Researcher: The target is a PsbP C-terminal domain-containing protein from Treponema, and the starting design is a 66-residue minibinder with two helices.

Target sequence: MKRFLSILFFAFIFMTYLSAQDYYTDDFKDFTFEMPDGWETTNYPGLKYKIICGDSVKGYNQNMIFISEEISASIDEVVEEYITGKEDTAGLISGSKIISHGKFENNYNIESRKLIMEVSDEKNILKQYFYLFRHNNILYICAATLPDDTNAEIVEMLDASMKTFQIFNKKEEE

Starting binder: MSYPQSILLIAELKALIAELYLKFQAALKKAEDEGDEEAEEEIIKDFDEFVEEQEKKIREAVERRQ

Modelled complex:
Amino acid sequence: MKRFLSILFFAFIFMTYLSAQDYYTDDFKDFTFEMPDGWETTNYPGLKYKIICGDSVKGYNQNMIFISEEISASIDEVVEEYITGKEDTAGLISGSKIISHGKFENNYNIESRKLIMEVSDEKNILKQYFYLFRHNNILYICAATLPDDTNAEIVEMLDASMKTFQIFNKKEEE
Amino acid sequence: MSYPQSILLIAELKALIAELYLKFQAALKKAEDEGDEEAEEEIIKDFDEFVEEQEKKIREAVERRQ
Repeated sequence: MKRFLSILFFAFIFMTYLSAQDYYTDDFKDFTFEMPDGWETTNYPGLKYKIICGDSVKGYNQNMIFISEEISASIDEVVEEYITGKEDTAGLISGSKIISHGKFENNYNIESRKLIMEVSDEKNILKQYFYLFRHNNILYICAATLPDDTNAEIVEMLDASMKTFQIFNKKEEE
Repeated sequence: MSYPQSILLIAELKALIAELYLKFQAALKKAEDEGDEEAEEEIIKDFDEFVEEQEKKIREAVERRQ
């Protein structure tokens, strides 16, 4: 049974890779950050992206995921095209809207932006906090999902954690 | 096919399903700890169906952006 689950996770990750860009890269080996206090890494063999989780609030597991992709576009082009696409395409992701977006000040002067999204369905209202970092033509996206009524202290902890986001190259000085 | 707006869309979709991954993982661990093989099989089946549905949604969303 555990072998089937590992195989299914592997297949899902592989299928996601085939649907994404040809140059999807490792999202955890290139960067580091201080974990929000009390949050834990979810270690699942074969999973290509990492999930960290906080407390469960009324049955919702607070979490953050990480993805990265090689891009030639600027970070502002990525954000502007996303915003424009939301306005031009009704219902691409039903119940989702942009609350705010802007520059994010990172402790290491990495080019950074933050977006806040609200997502609602019949049962939940969620806030999503996207932190974007661009370095060496790679866009890193850290996306936290929290219930809408989450304590502001937790949101401040996420900001503090992402301010420590630091990127490393595979070779130290290329 | 790589488009700048598709990157954030993919991130948005993956972020929305991450909580369900955590719930399936917790439920499976509970079923394994209890030795409930029928629950394990049901959870795996539900997870497979969920994954297939999400992959379809992601593919359709990317294609609509083109």

What does the site look like?

Modeller: The target's strands present hydrophobic residues such as Ile51, Ile65, Phe130 and Ile141, next to helical Val78 and Tyr82, with polar and acidic residues nearby. The binder lays its first helix across this surface. All structures and outcomes here are computed, and none has been measured in an experiment.

Researcher: What does the swap Leu8Ala do in that first helix?

Modeller: It is expected to hurt. Leu8 nestles among the target's Val78, Tyr82, Phe130, Leu132 and Ile141, and with alanine the binder cannot be placed reliably. A methyl group is probably too small to fill that hydrophobic pocket. The starting design remains the baseline, our best so far.

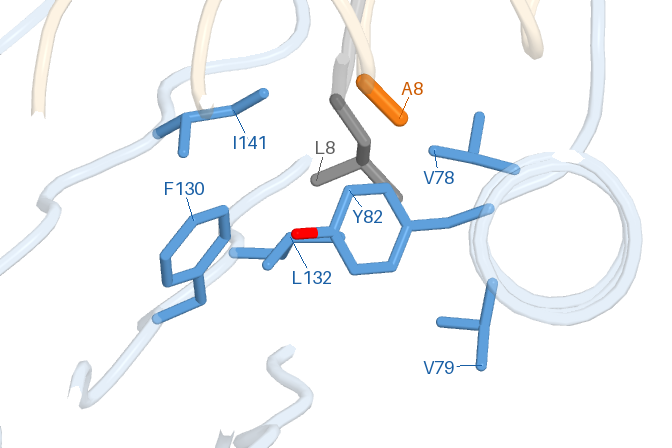
Leu8Ala near target Val78, Tyr82, Phe130 and Ile141, with the old side chain gray, the new one orange and target residues blue. Here and below, any dashes link polar atoms that lie close in one sampled model; a bond that most other predictions lack is treated as absent in the text.

Researcher: And Glu12Ser, one turn along?

Modeller: That design scores above the baseline and replaces it. Glu12 hydrogen-bonds to target Tyr82 and Ser96, forms a salt bridge with Lys86, and touches Ile93 and Phe130. Serine keeps the Phe130 contact and bonds to target Gln128 through both backbone and side chain. A small residue may fit better here than a partly buried charge, even one with a salt bridge.

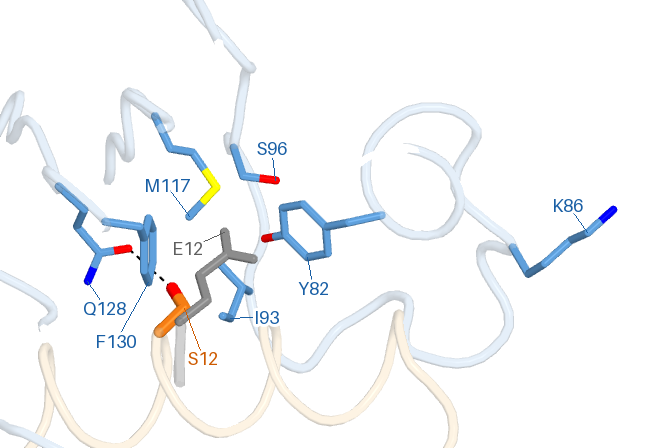
Glu12Ser with target Tyr82, Lys86, Gln128 and Phe130.

Researcher: What about Ser12Phe/Phe47Trp?

Modeller: This is expected to be a far weaker binder, so both swaps are dropped. In the baseline, Ser12 bonds to target Gln128, and Phe47, on the second helix, rests against target Tyr44. With both enlarged, no dependable complex emerges. Crowding is plausible, though either swap could be responsible.

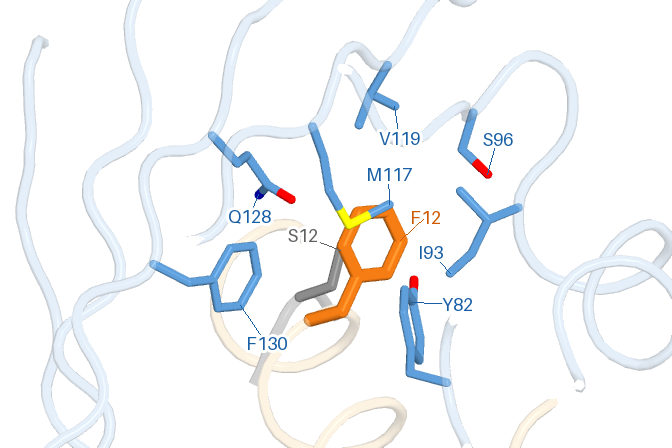
Ser12Phe with target Tyr82, Met117, Gln128 and Phe130.

Researcher: How does Ala26Lys/Phe50Lys fare, with a swap on each helix?

Modeller: The pair is expected to help, and both join the baseline. Neither old residue has a steady partner on the target. Lys26 reaches target Asn61, lying against it and donating a hydrogen bond, while Lys50 still has no lasting contact. The added bond may matter, but so may replacing a possibly exposed aromatic ring, and contacts also shift near the binder's N-terminus. The credit cannot be divided.

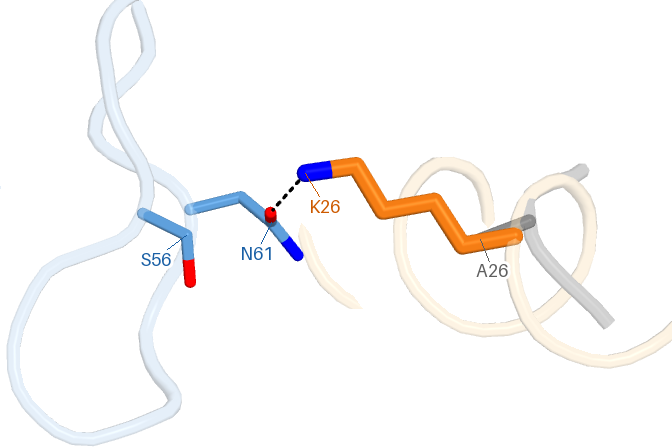
Ala26Lys with target Ser56 and Asn61.

Researcher: What happens with Tyr21Ile, on the first helix?

Modeller: It scores about level with the baseline, so Tyr21 stays. Isoleucine keeps tyrosine's contacts with the target's loop residues Tyr44 and Leu47 and adds Ile51. Nearby, binder Gln25 trades its hydrogen bond to target Tyr44 for one to the Asn43 backbone. An aromatic ring seems unnecessary here.

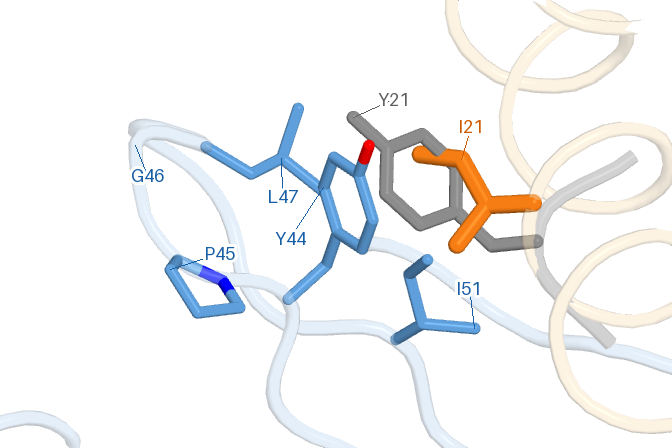
Tyr21Ile with target Tyr44, Leu47 and Ile51.

Researcher: And Gln5Ser/Ala11Ile, earlier in that helix?

Modeller: Little change is expected, and neither is kept. Ser5 stays against target Glu81, as glutamine does, and adds a backbone hydrogen bond. Ala11 only grazes target Ile65, Ile67, Phe130, Ile141 and Ala143, whereas isoleucine sits firmly against them. There appears to be room for it, but the extra packing brings this pair no net benefit.

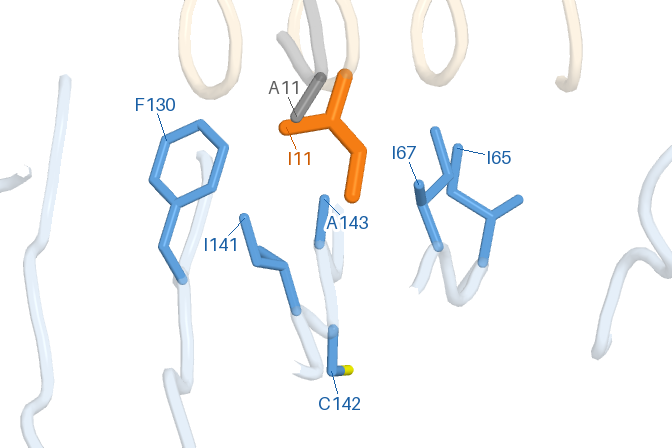
Ala11Ile with target Ile65, Ile67, Phe130 and Ile141.

Researcher: What does Ala61Val do, late in the second helix?

Modeller: It is expected to give a stronger binder and enters the baseline. Both side chains merely brush target Leu92, so the local contacts do not explain the gain. Elsewhere, binder Ser2 and Tyr3 gain hydrogen bonds to target Glu81 and Glu69, while binder Leu9 and Glu60 let go of Leu92. Valine may subtly alter how the helices sit.

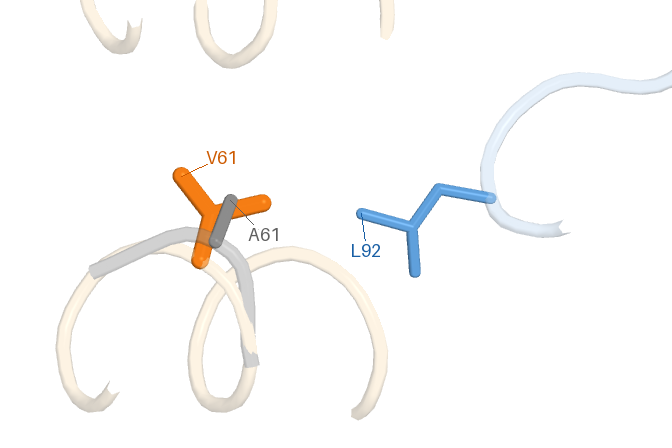
Ala61Val with target Leu92.

Researcher: How about Leu16Asp/Tyr21Met, both on the first helix?

Modeller: That design scores below the baseline and is set aside. Leu16 lightly touches target Ile93, Val119, Leu126 and Gln128, but aspartate finds no stable partner. Met21 keeps target Tyr44 and Leu47 and adds Ile51. Binder Ser12 loses its backbone bond to Gln128, and binder Leu13 and Ala15 lose packing. A charge beside mostly nonpolar residues is the likelier cause, although neither swap is tested alone.

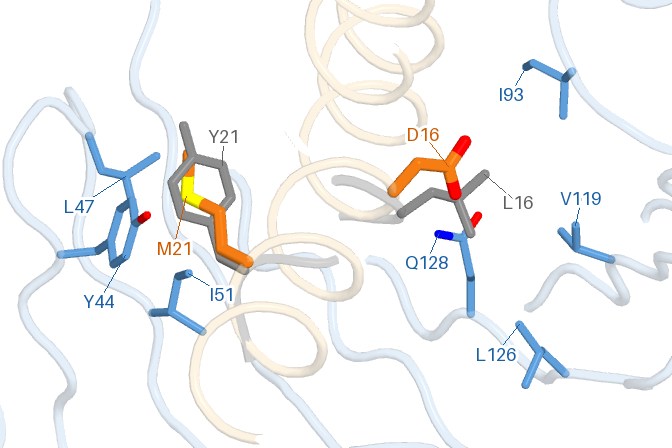
Leu16Asp/Tyr21Met with target Tyr44, Leu47, Val119 and Leu126.

Researcher: Does Asp48Glu matter, on the second helix?

Modeller: It is expected to make no real difference, and Asp48 remains. Aspartate has no consistent target contact, and the longer glutamate only skims the target's Phe4. That fits a swap that conserves charge away from the main interface.

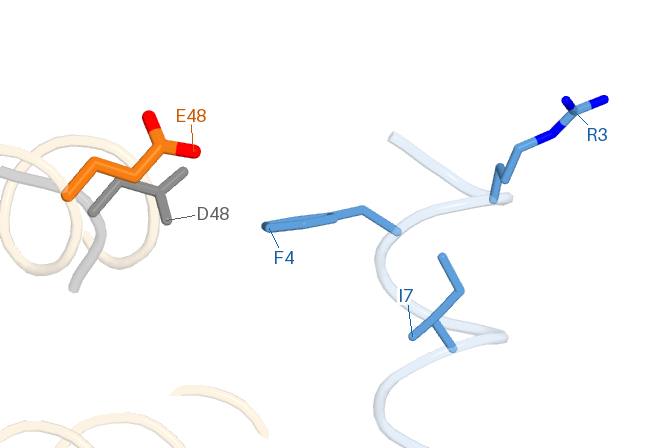
Asp48Glu with target Arg3, Phe4 and Ile7.

Researcher: And Gln54Lys, further along?

Modeller: This swap is expected to help, so it is carried forward. Gln54 has no regular partner, whereas lysine forms a salt bridge with target Asp121. Binder Lys50 also settles against target Glu122, and binder Leu16 against Asp121. A long, positive side chain probably lets the second helix engage this acidic patch.

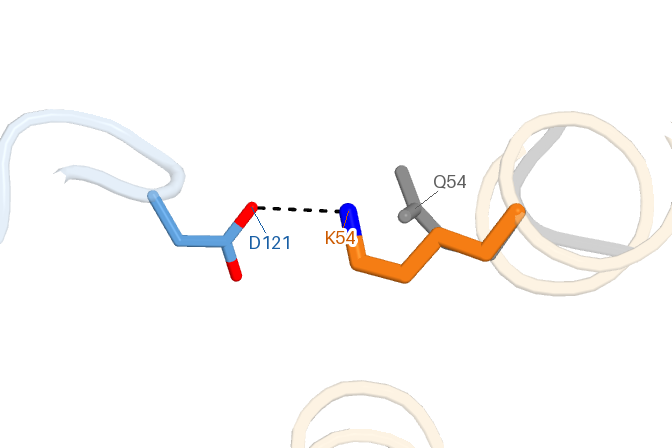
Gln54Lys with target Asp121.

Researcher: Back on the first helix, what about Ser12Gly?

Modeller: It roughly ties with the baseline, which keeps serine. Glycine loses the side-chain hydrogen bond to target Gln128 but retains the backbone one. The hydroxyl therefore looks dispensable, suggesting that serine's advantage over glutamate comes from being small and uncharged.

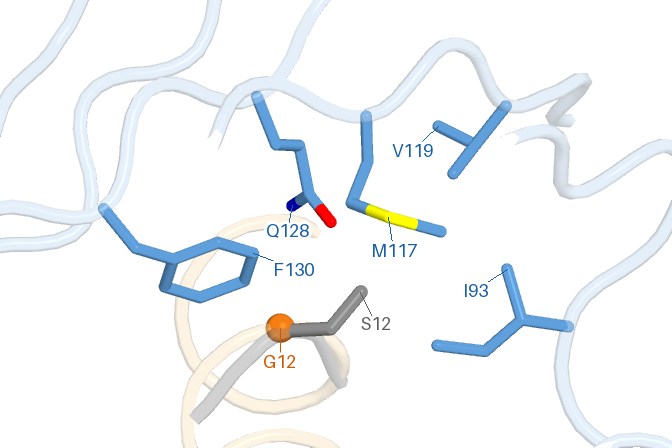
Ser12Gly with target Met117, Gln128 and Phe130.

Researcher: What comes of Ala15Ser, a turn further on?

Modeller: Predicted binding is about unchanged, so alanine stays. Ala15 rests on target Ile65, while serine hydrogen-bonds to target Asn63 and Thr145 and touches Ala143. A hydroxyl must give up water to enter an interface, and the new bonds may only repay that cost.

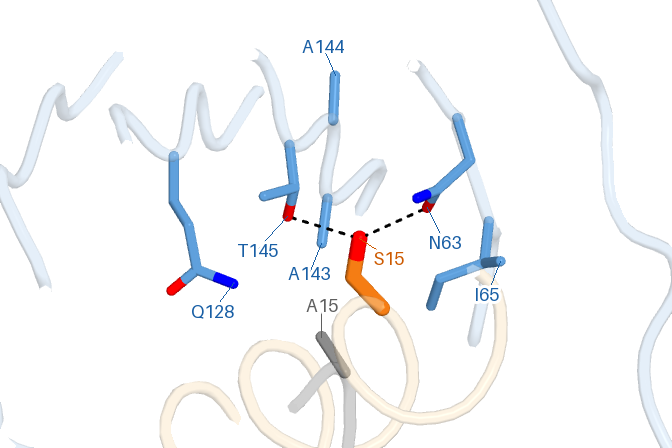
Ala15Ser with target Asn63, Ile65, Ala143 and Thr145.

Researcher: And Leu9Ile, in the same helix?

Modeller: It scores much like the baseline, and Leu9 is retained. Leucine lies against target Thr89 and Ile93, whereas isoleucine, which branches closer to the backbone, meets target Tyr82. One nonpolar contact surface apparently substitutes for the other.

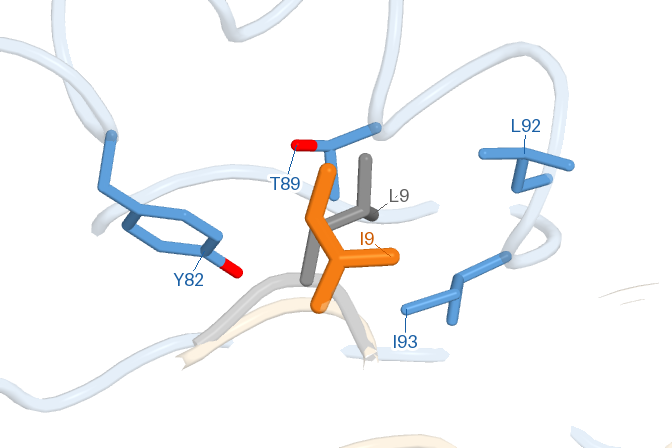
Leu9Ile with target Tyr82, Thr89 and Ile93.

Researcher: What does Leu8His do next door?

Modeller: The design is expected to be a weaker binder, so leucine stays. Histidine touches target Tyr82 and Met117, with a backbone hydrogen bond to Tyr82, but gives up leucine's contacts with target Val78, Phe130, Leu132 and Ile141. The binder's N-terminal end loses contacts too. Taken with the alanine result, this suggests the pocket needs both bulk and hydrophobicity.

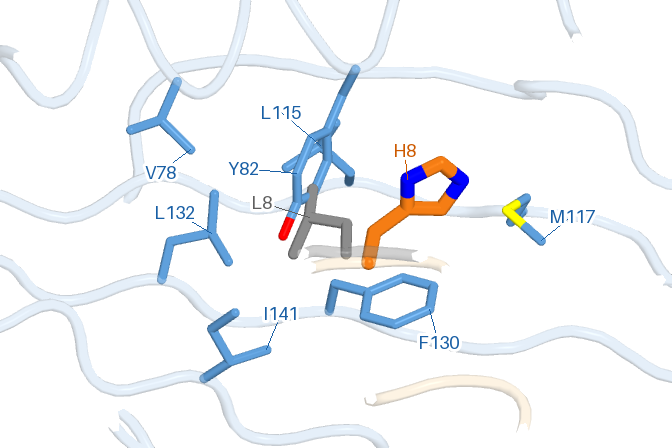
Leu8His with target Val78, Tyr82, Met117 and Phe130.

Researcher: How does Ser2Glu/Tyr21Glu compare?

Modeller: It scores below the baseline, and neither swap is adopted. Ser2, in the binder's opening loop, hydrogen-bonds to target Glu81, and glutamate loses that link. Binder Tyr3 also parts from target Glu69. Glu21 keeps target Leu47 but loses Tyr44. Repulsion between acids could explain the result, as could poorer packing at position 21, or both.

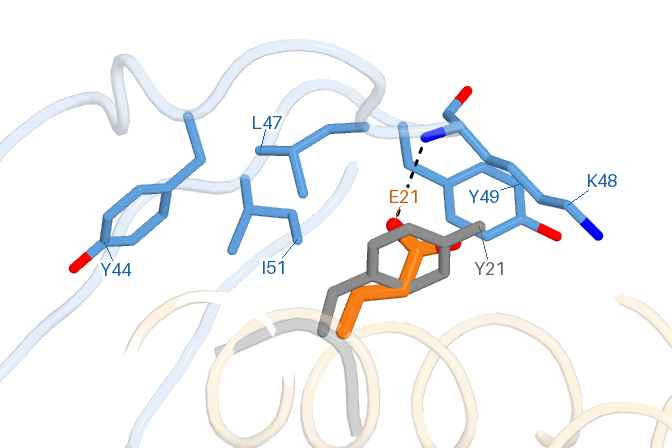
Tyr21Glu with target Tyr44, Leu47 and Lys48.

Researcher: And Gln5Ile/Tyr21Phe?

Modeller: Together they are expected to hurt, leaving the baseline as it is. Ile5 still touches target Glu81 and adds Val78, but cannot make glutamine's hydrogen bond to the target's Gly85 backbone. Phe21 preserves the contacts with target Tyr44 and Leu47. Binder Pro4, Ile7 and Lys14 each lose some packing. The contacts change more at position 5, but the missing tyrosine hydroxyl cannot be ruled out.

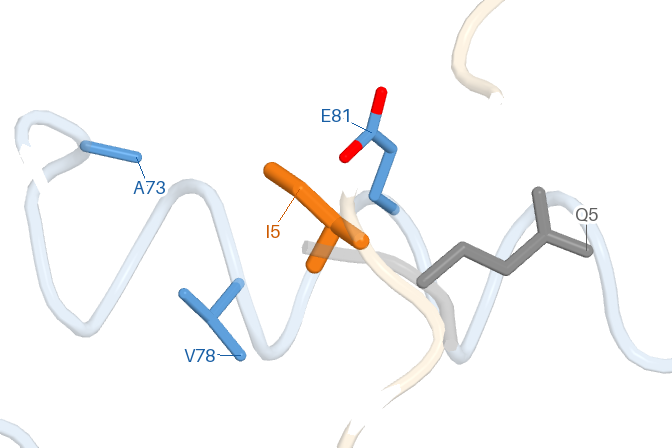
Gln5Ile with target Ala73, Val78 and Glu81, the old binder superimposed on the new pose.

Researcher: What about Lys50Thr, on the second helix?

Modeller: It is expected neither to help nor to hurt appreciably, and lysine stays. In this baseline Lys50 forms a salt bridge with target Glu122, which threonine hardly reaches. The bridge seems to contribute little, as is common for charge pairs open to water.

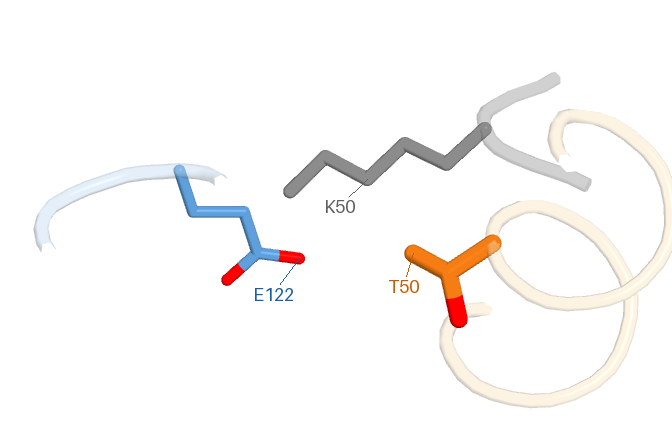
Lys50Thr with target Glu122.

Researcher: How does Ala18Leu/Glu60Lys do?

Modeller: It scores far below the baseline and is discarded. On the first helix, Ala18 sits against target Ile51, and leucine additionally reaches Tyr44, Tyr49 and Asn63. On the second, Glu60 leans on target Leu92, which lysine scarcely meets. Binder Tyr3 and Ile7 lose contacts with target Glu69 and Val78, respectively. Leucine may wedge the helix out of position despite touching more residues, though the charge reversal could also contribute.

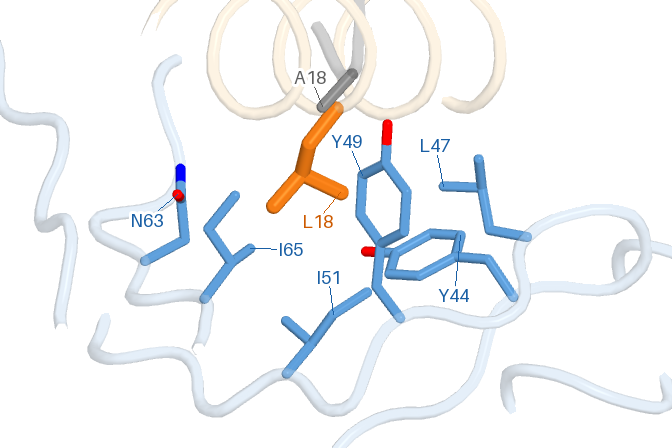
Ala18Leu with target Tyr44, Tyr49, Ile51 and Asn63.

Researcher: And Arg64Lys, near the binder's C-terminus?

Modeller: The two versions score about the same, so arginine remains. Arg64 hydrogen-bonds to the backbone of target Asp88, while lysine keeps the charge but holds no steady contact. That bond appears to be optional.

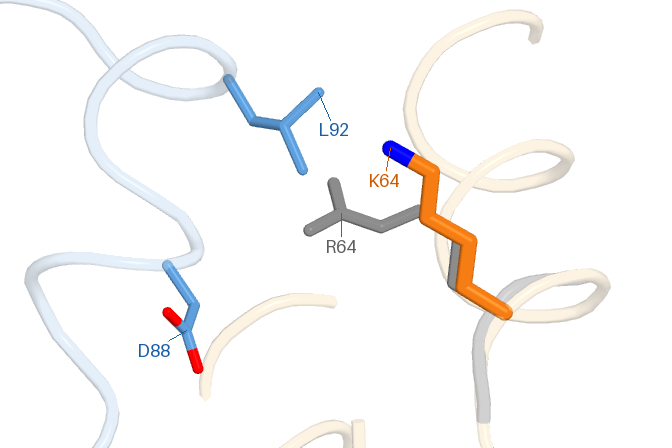
Arg64Lys with target Asp88 and Leu92.

Researcher: Which design is best overall?

Modeller: The one carrying Glu12Ser/Ala26Lys/Phe50Lys/Gln54Lys/Ala61Val. It scores far above the start, and its interface is predicted with confidence.

Final binder: MSYPQSILLIASLKALIAELYLKFQKALKKAEDEGDEEAEEEIIKDFDEKVEEKEKKIREVVERRQ

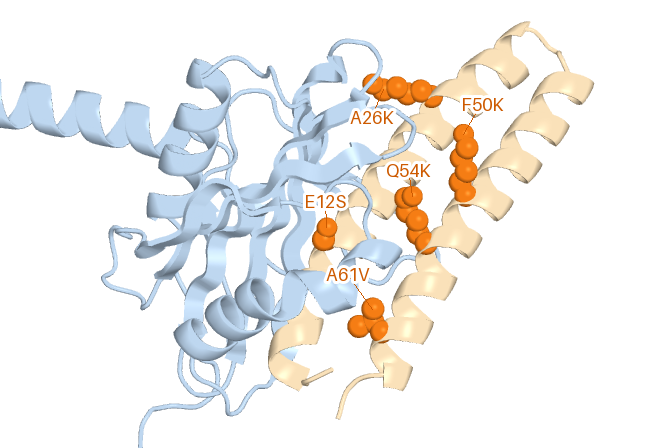
The whole final complex, with the target pale blue, the binder pale orange and side chains that differ from the start as orange spheres.

Researcher: So what does this target want from a binder?

Modeller: The predictions favor a first helix anchored by a bulky aliphatic residue, Leu8, in the pocket around target Val78, Tyr82 and Phe130. Binder Pro4, Ile7, Leu13 and Leu22 extend the packing, and positions 9 and 21 each accept isoleucine. Position 12 does best small and uncharged, and position 15 tolerates alanine or serine.

Around that core, the favored design has polar links: binder Ser2, Tyr3 and Gln5 bond to target Glu81, Glu69 and Gly85, and binder Glu19 and Lys26 to target Asn61. On the second helix, the predictions favor lysine at 54, facing target Asp121, and valine at 61, for less clear reasons. The bonds from binder positions 50 and 64 seem expendable.

They argue against a small or polar residue at position 8. With less certainty, because those swaps come in pairs, they also disfavor bulk at 12 or 18, acids at 2, 16 or 21, and a hydrophobic residue at 5. Extra contacts alone do not reliably improve predicted binding, so each side chain's size and charge should suit the patch it faces.